User: An arginine on a loop, followed directly by an aspartate and a lysine, marks the site where a nanobody is modelled against an acyl-CoA thioester hydrolase from Bacillales.

The target sequence is MSGVTYELSVQWGDTDAAGIVYYPNYYKWMDQATHNFFKSIEFATSRLMKEEQIGLPLLETRCNFFQPLVFEDPFIISTTVIEIRDKVFQLSHRFYKESELVAEGSEVRAWTSFEGNKPKAVSIPGVVREKMVIA

The starting nanobody is QVQLVESGGGSVQAGGSLRLSCAASGVISILSDMGWFRQAPGKQREFVAAIMLESGDTYYADSVKGRFTITRDNAKNTMYLQMDSLKPEDTAVYYCNALDLGGDLSLSYYWGQGTQVTVSS

Structure prediction before any mutation:
């Protein structure tokens, strides 16, 4: 399994009245997996903002659900890079419980400078692109 | 609105060459990058080559590095893919693609109709 893994377990508050994960939590977890991905390639999102005034706003996201997760289920999210354009990239997030794919989603994000008065998409630096391709 | 019109596909023997063209029209000043993708029968569409319109930087799939060259003619708003040393594995429908990322971060993808490339052994 290629990609960067992020390990989690379902907490009581992640579930709904039917005892399964309330769907918005998958999107919260994909966002966390993205932060974990960039930390693992030495470009933590907090560092990007603090030192470079770069943020990664979400442009599009989706998730398909195949099997439910329940309270105390351990699971992992495997994050891979689907595509890197000039200023935009797309990540895949695959959710596994006991080696079974239970959900799969993606995020499209822009490499965005907040140095000015308005956010502006800018080219992904070559050094970042290289690290994203290797991961 | 951007329109992409491809041309230059056809049939060649292995070892031969073809040059694909992609003419862009409409509001093209806001495009961030352009490129080529291909899809062989029974396979998923795969990346071939891209050019970043601001920097001129180019990127290639490993399977085509050293054989294919992407270039752009800004005066004609046309992107080219020179395909040399063609192999039967290069047989596919080739699609031109462009990404428009507006100042408000609105995202638009544009695709051409596709042009067939067939390489016989």
């Amino acid at each position: 399994m290629s990609g960067v893994t992020y390990e989690l377990s379902v907490q009581w508050g992640d579930t709904d009245a039917a005892g399964i994960v309330y769907y918005p939590n998958y999107y919260k977890w994909m966002d966390q997996a993205t932060h974990n991905f960039f930390k693992s390639i030495e470009f933590a999102t907090s560092r990007l903002m603090k030192e470079e005034q770069i943020g990664l706003p979400l442009l599009e996201t989706r998730c398909n659900f195949f099997q439910p997760l329940v309270f105390e289920d351990p699971f992992i999210i495997s994050t891979t890079v689907i595509e890197i354009r000039d200023k935009v990239f797309q990540l895949s997030h695959r959710f596994y419980k006991e080696s079974e794919l239970v959900a799969e989603g993606s995020e499209v994000r822009a490499w965005t400078s907040f140095e000015g008065n308005k956010p502006k998409a800018v080219s992904i630096p070559g050094v970042v692109r290289e690290k994203m391709v290797i991961a | 609105q951007v329109q992409l019109v491809e041309s230059g596909g056809g049939s060649v023997q292995a070892g031969g060459s073809l040059r694909l063209s992609c003419a862009a029209s409409g509001v093209i000043s806001i495009l961030s990058d352009m490129g080529w993708f291909r899809q062989a029968p029974g396979k998923q569409r795969e990346f071939v080559a891209a050019i970043m319109l601001e920097s001129g930087d180019t990127y290639y799939a490993d399977s085509v590095k050293g054989r294919f060259t992407i270039t752009r003619d800004n005066a004609k708003n046309t992107m080219y893919l020179q395909m040399d040393s063609l192999k039967p594995e290069d047989t596919a429908v080739y699609y031109c693609n462009a990404l428009d990322l507006g100042g408000d971060l609105s995202l638009s993808y544009y695709w051409g109709q596709g042009t067939q490339v067939t390489v016989s052994s």

How do they meet?

Model: Every structure and binding outcome here is an in silico prediction, with designs compared by a model's score for the interface. Numbering is sequential along each chain, without an antibody scheme.

The binder's D33, in CDR1, forms a salt bridge with that arginine, target R85, and a hydrogen bond to the backbone of target D86. In CDR3, N97 hydrogen-bonds to R85, while several leucines cover a nonpolar patch including target L59, V88 and A121.

User: With that as the baseline, what comes of the binder replacements S32→D + M52→F + L101→I + S108→K?

Model: The combination ranks higher and becomes the baseline. S32 only rested against target K87, whereas D32 adds a salt bridge, despite lying near the target's acidic D86. In CDR2, M52 touched target D86, and the broader F52 ring spans I84, R85, D86 and R129. I101 keeps target V88 and A121 and adds K87. Position 108 has no steady contact either way.

Elsewhere, binder D57 pairs with target R129, binder Y59 shifts from R129 to target I84 and V133, and binder E54 leaves D86 and K87. No single replacement can take the credit.

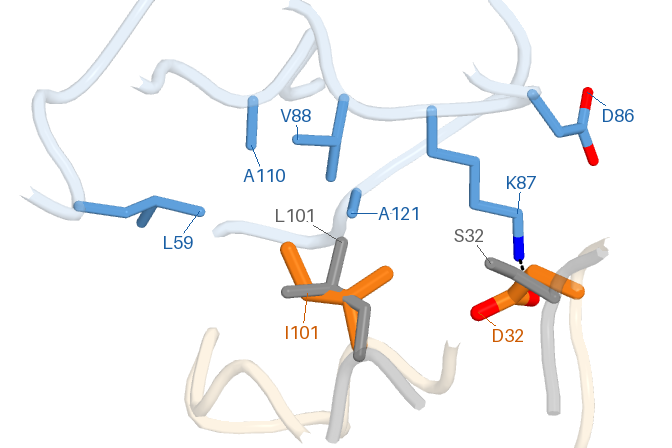
L101→I and S32→D near target D86, K87, V88 and A121, with old side chains gray, new ones orange and target residues blue. These views use one predicted model apiece and draw its polar contacts as dashes; the text follows the consensus of the predictions, so the two can differ.

User: What about Y59→L + L99→S?

Model: This pair is predicted to be beneficial and is carried forward. Binder Y59, in CDR2, lay against target E83, I84 and V133, while leucine only grazes the latter two. In CDR3, S99 keeps target R85 but gives up V88. Binder Y109 now meets R85, and binder D32 and E54 approach target D86. Both replaced positions lose contact, so the gain has no clear structural explanation.

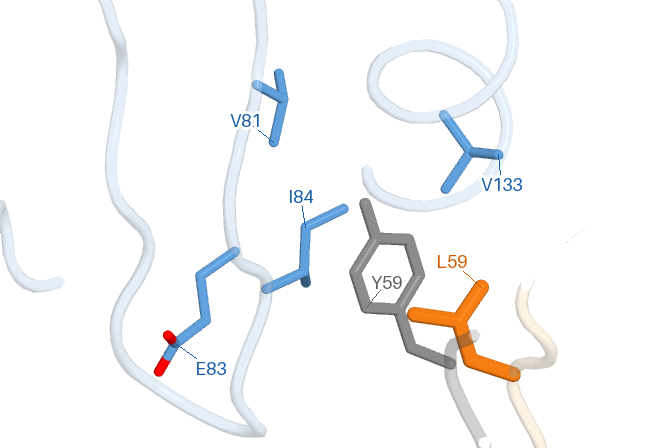
Y59→L beside target E83, I84 and V133.

User: And S99→T + Y109→G?

Model: It is a poorer predicted binder, so the baseline stays. Both old CDR3 residues leaned on target R85. Threonine hardly reaches it, glycine makes no steady contact, and binder L107 slips off target L59. Thinner cover around the arginine may be the cost.

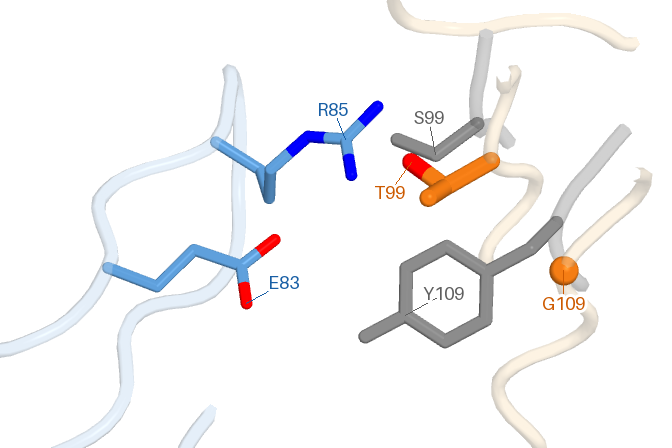
S99→T and Y109→G with target E83 and R85.

User: How does a round with L59→S + L105→V go?

Model: The result is superior by the score and becomes the baseline. Where leucine skimmed the surface, binder S59 sits against target I84 and hydrogen-bonds to its backbone. V105, in CDR3, trades target A121 for P119 and K120. The binder's framework residues F37 and F47 settle on target E83, and its A50 meets R85 as S99 eases away. A small polar residue at 59 may let this face sit closer, though V105 could also contribute.

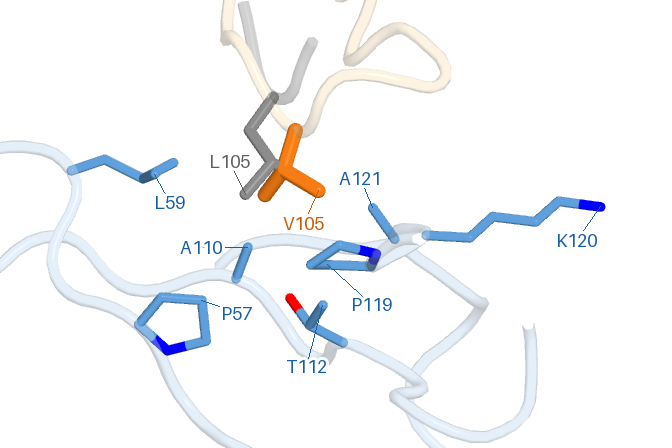
L105→V near target P119, K120 and A121.

User: What does S59→I + S99→M do?

Model: It ranks far lower and is dropped. I59 still touches target I84 but has no hydroxyl for the backbone bond. M99 reaches target R85 and V88, and binder I101 gains V88 as L107 loses it. The added nonpolar contact apparently cannot make up for the hydrogen bond, though methionine may carry its own cost.

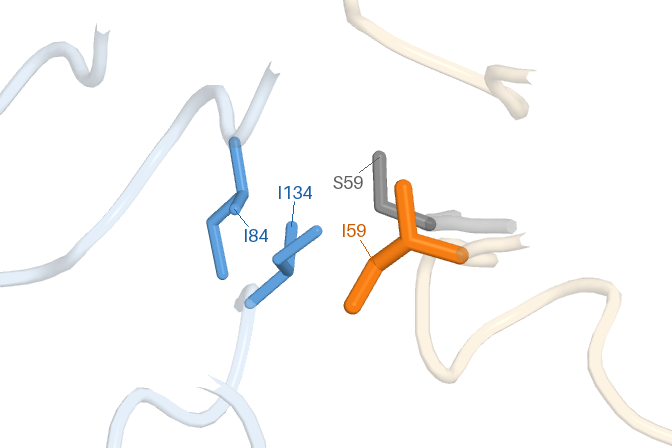
S59→I beside target I84 and I134.

User: How about D32→E + N97→G + I101→L + G103→Y?

Model: These are predicted to be strongly deleterious, leaving the baseline unchanged. No reliable pose emerges, so the new contacts are unknown. Glycine cannot supply N97's side-chain bond to target R85, and glutamate lengthens the partner of target K87. I101 lay on target K87 and A121, and G103 brushed P119, where tyrosine would need much more room. Any of these could matter.

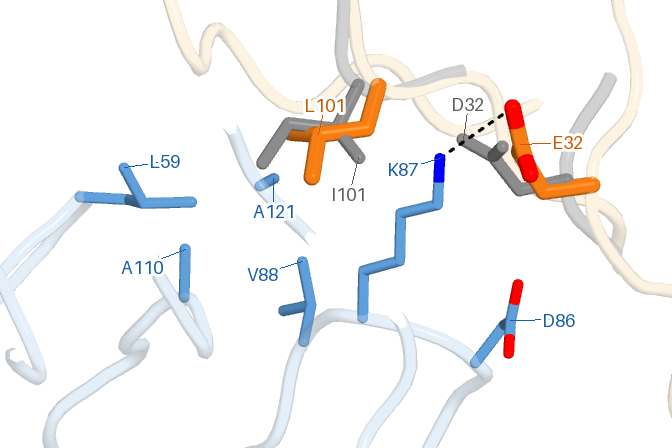
I101→L and D32→E near target D86, K87, V88 and A121.

User: And D32→E + F52→L?

Model: That variant is far inferior by the score and is set aside. Its placement is uncertain. Glutamate keeps the charge that D32 offered target K87, and leucine stays nonpolar where F52 covered target I84 through D86 and R129. This suggests that side-chain length or ring shape matters at one or both positions.

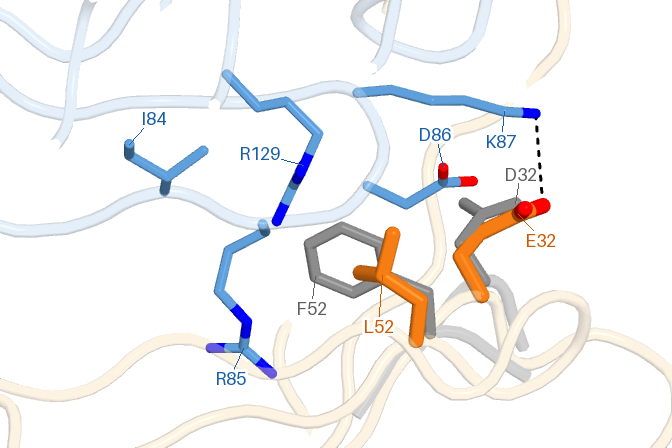
F52→L and D32→E with target I84, R85, D86, K87 and R129.

User: What happens with D32→N + D57→S?

Model: It makes a much poorer predicted binder and is not kept. N32 still lies against target K87 but forms no salt bridge. In CDR2, S57 scarcely reaches target R129, which D57 had paired with. Removing two acids from basic partners is the likely cause, although their shares cannot be separated.

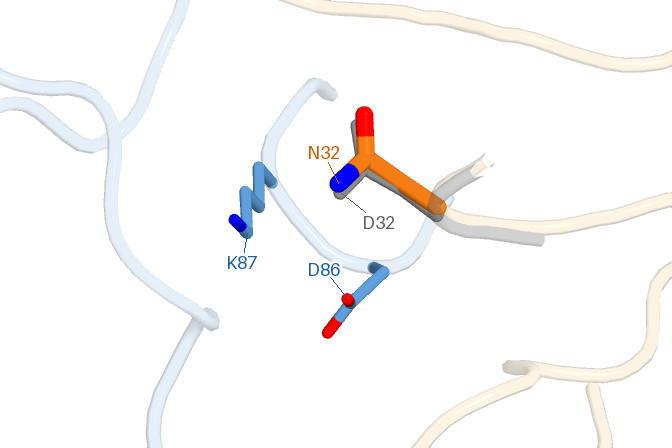
D32→N beside target D86 and K87.

User: What of D57→K + S59→T + I101→K + G103→A?

Model: This ranks far below the baseline, which stands. Without a trustworthy pose, only the old contacts offer clues. K57 would put a positive charge by target R129, and K101 another where isoleucine touched target K87 and A121. Repulsion is plausible, while the effects of T59 and A103 remain unknown.

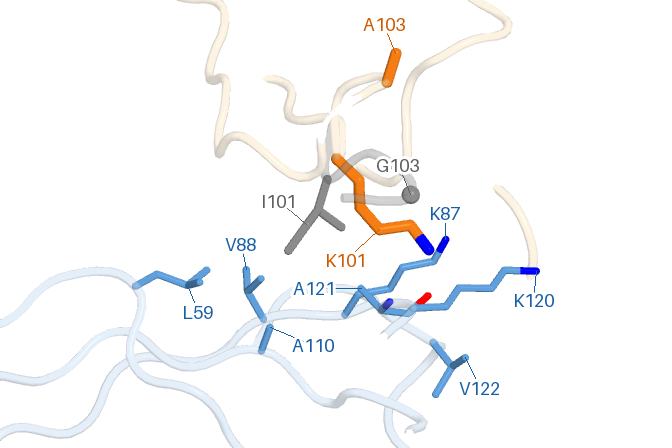
I101→K and G103→A laid onto the baseline's pose, near target K87, V88, K120 and A121.

User: How does D32→T + D57→R + S99→P + Y109→S fare?

Model: By the score it is greatly inferior, and it is discarded. The model cannot place it with confidence. The acids facing target K87 and R129 are gone, as is the tyrosine that hydrogen-bonds to target E83 in the baseline. Proline may also constrain CDR3 near target R85.

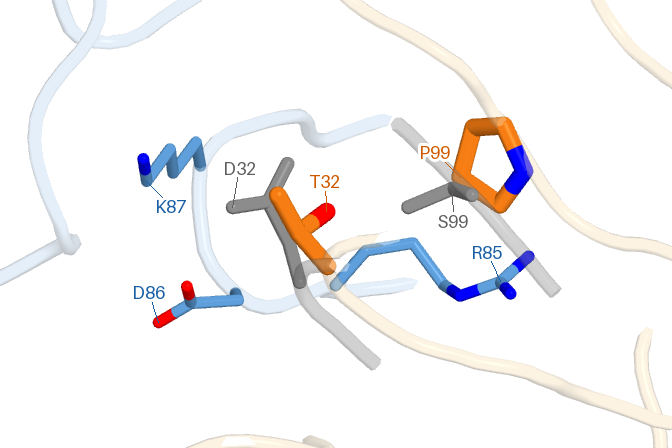
D32→T and S99→P with target R85, D86 and K87.

User: And a round with N97→Y + S99→G?

Model: The pair is predicted to be highly deleterious and goes no further. Y97 hydrogen-bonds to target R85, as asparagine did, and also presses against it, while position 99 stays marginal. Binder Y109 switches from target E83 to R85, binder A50 loses R85, and binder L107 loses target V88. Extra bulk at the arginine seems to disturb the surrounding fit.

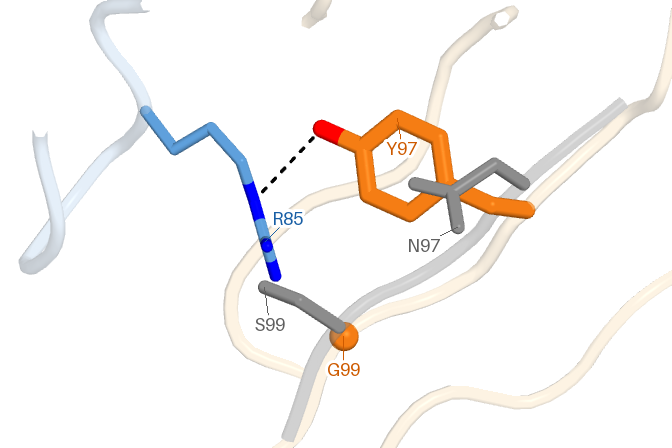
N97→Y and S99→G around target R85.

User: What follows from A50→L + Y109→V?

Model: A far poorer predicted binder results, so the baseline holds. L50, in CDR2, touches target R85 as alanine did, but V109 cannot hydrogen-bond to target E83. Binder F47 also leaves E83, and S59 loses target I84 altogether. New contacts from binder S99 and I101 do not compensate. The larger residue at 50 may prop this face away from the target.

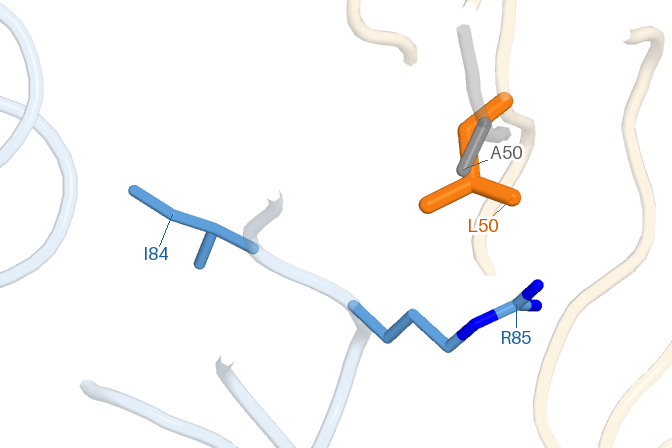
A50→L beside target I84 and R85.

User: What about G35→A + A50→V?

Model: It ranks much lower and is not adopted. Position 35, in CDR1, only grazes target R85 before and after, while V50 has less contact with it than alanine had. Although binder D32 gains contact with target D86, F47 again loses target E83, and S59 loses I84. The same losses with two larger residues at 50 suggest that space is tight, though neither is tested alone.

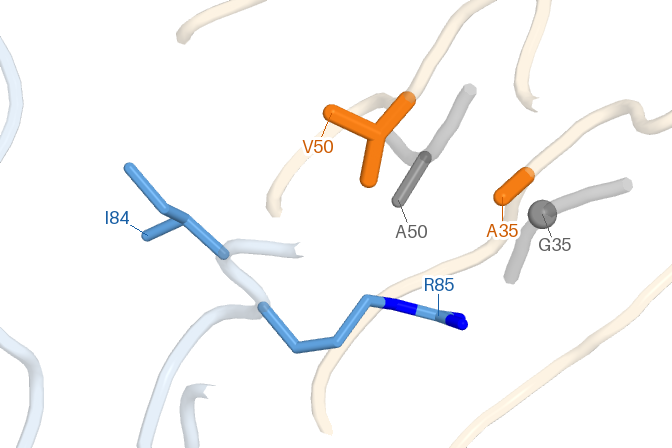
A50→V and G35→A with target I84 and R85.

User: And N97→S + S99→A + L107→P + Y109→L?

Model: This CDR3 set is predicted to be severely deleterious and is left behind. It yields no dependable pose. N97 bonded to target R85, Y109 bonded to E83, and L107 covered target L59 and V88, so polar and nonpolar contacts may be failing together.

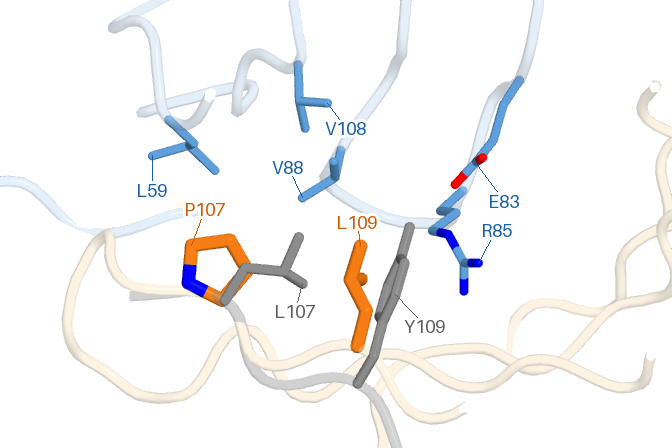
L107→P and Y109→L near target L59, E83, R85 and V88.

User: Where does F52→Y + S59→Y + G103→S + V105→I land?

Model: It is far inferior by the score, and the baseline remains. Y52 gains a hydrogen bond to the backbone of target I84 and keeps R85, D86 and R129. Y59 loses serine's bond to that backbone, lying across target E83, I84 and V133, and binder A50 leaves R85. S103 and I105 preserve the old contacts around target P119 and K120, which points tentatively to the bulkier CDR2 residues.

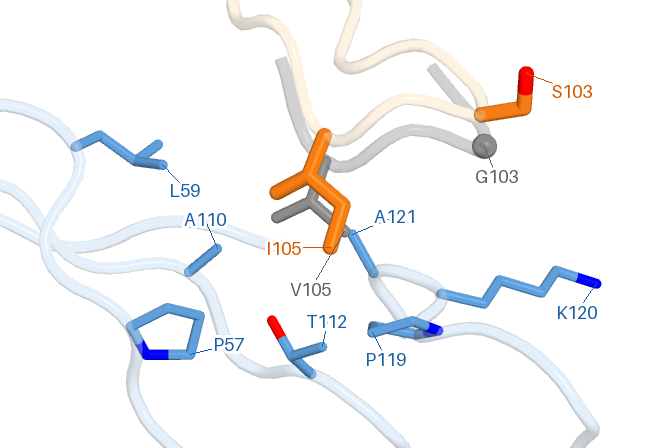
V105→I and G103→S near target P119, K120 and A121.

User: What is the effect of D32→S + D33→E?

Model: The variant ranks far lower and is dropped. Its pose is unresolved. Serine removes the charge facing target K87, and the longer E33 may be unable to match D33's joint hold on target R85 and the D86 backbone. The starting design had a defined pose with S32, which casts suspicion on E33, albeit in a different background.

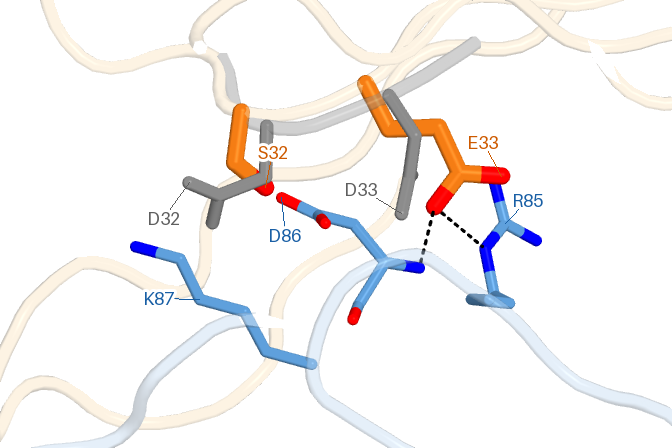
D33→E and D32→S with target R85, D86 and K87.

User: How about D33→N + F52→L + S99→R + I101→Y?

Model: This is a much poorer predicted binder and is not retained. No convincing pose is available to explain it. Target R85 would lose its acidic partner and the F52 ring while gaining a positive neighbor at binder position 99. Tyrosine also adds bulk where I101 met target K87 and A121.

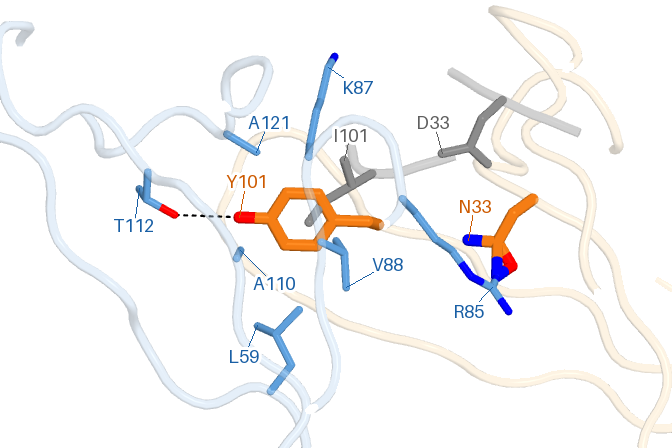
I101→Y and D33→N near target R85, K87, V88 and A121.

User: And D33→Y + S59→M + N97→Y + V105→Y?

Model: Together they are predicted to be strongly deleterious, so the baseline is unchanged. The new contacts cannot be assigned reliably. Large side chains displace the compact polar partners of target I84, R85 and D86, along with the valine on P119 and K120. Crowding and lost bonds are both plausible.

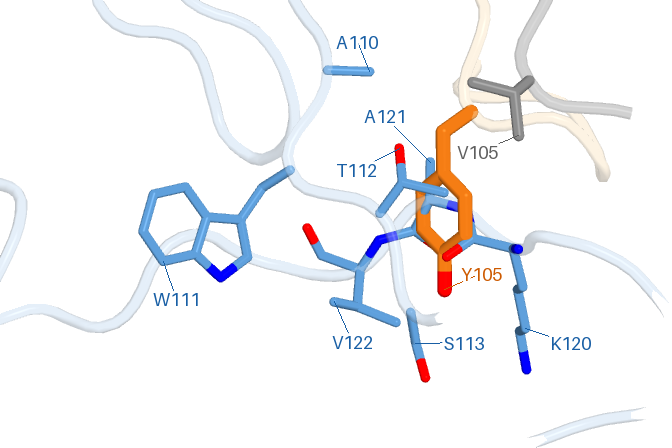
V105→Y laid onto the baseline's pose, near target T112, K120 and A121.

User: Which design is best overall?

Model: The baseline from the fourth round, which ranks far higher than the start and has a confidently predicted interface. It carries S32→D + M52→F + Y59→S + L99→S + L101→I + L105→V + S108→K.

Its sequence is QVQLVESGGGSVQAGGSLRLSCAASGVISILDDMGWFRQAPGKQREFVAAIFLESGDTSYADSVKGRFTITRDNAKNTMYLQMDSLKPEDTAVYYCNASDIGGDVSLKYYWGQGTQVTVSS

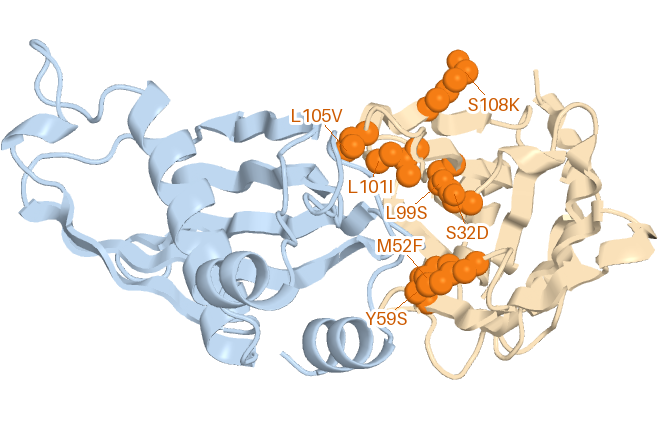
The whole final complex, with the target pale blue, the binder pale orange and side chains that differ from the start as orange spheres.

User: What does this target want from a binder?

Model: The predictions favor short acids facing the target's basic residues: binder D33 for R85, D32 for K87 and D57 for R129. They also favor a close fit along target E83 to D86. On the binder, that means a flat phenylalanine at 52, small residues at 35, 50 and 99, and hydrogen bonds from S59 to the I84 backbone, N97 to R85 and Y109 to E83, with F37 and F47 resting on E83. Moderately sized nonpolar side chains complete the interface, with binder I101 on target K87 and A121, V105 on P119 and K120, and L107 on target L59 and V88.

The predictions disfavor neutralizing, reversing or lengthening the acids, adding bulk at binder positions 50, 59 or 97, and removing the ring at 52 or 109. Because every round combines replacements, each of these preferences is an inference.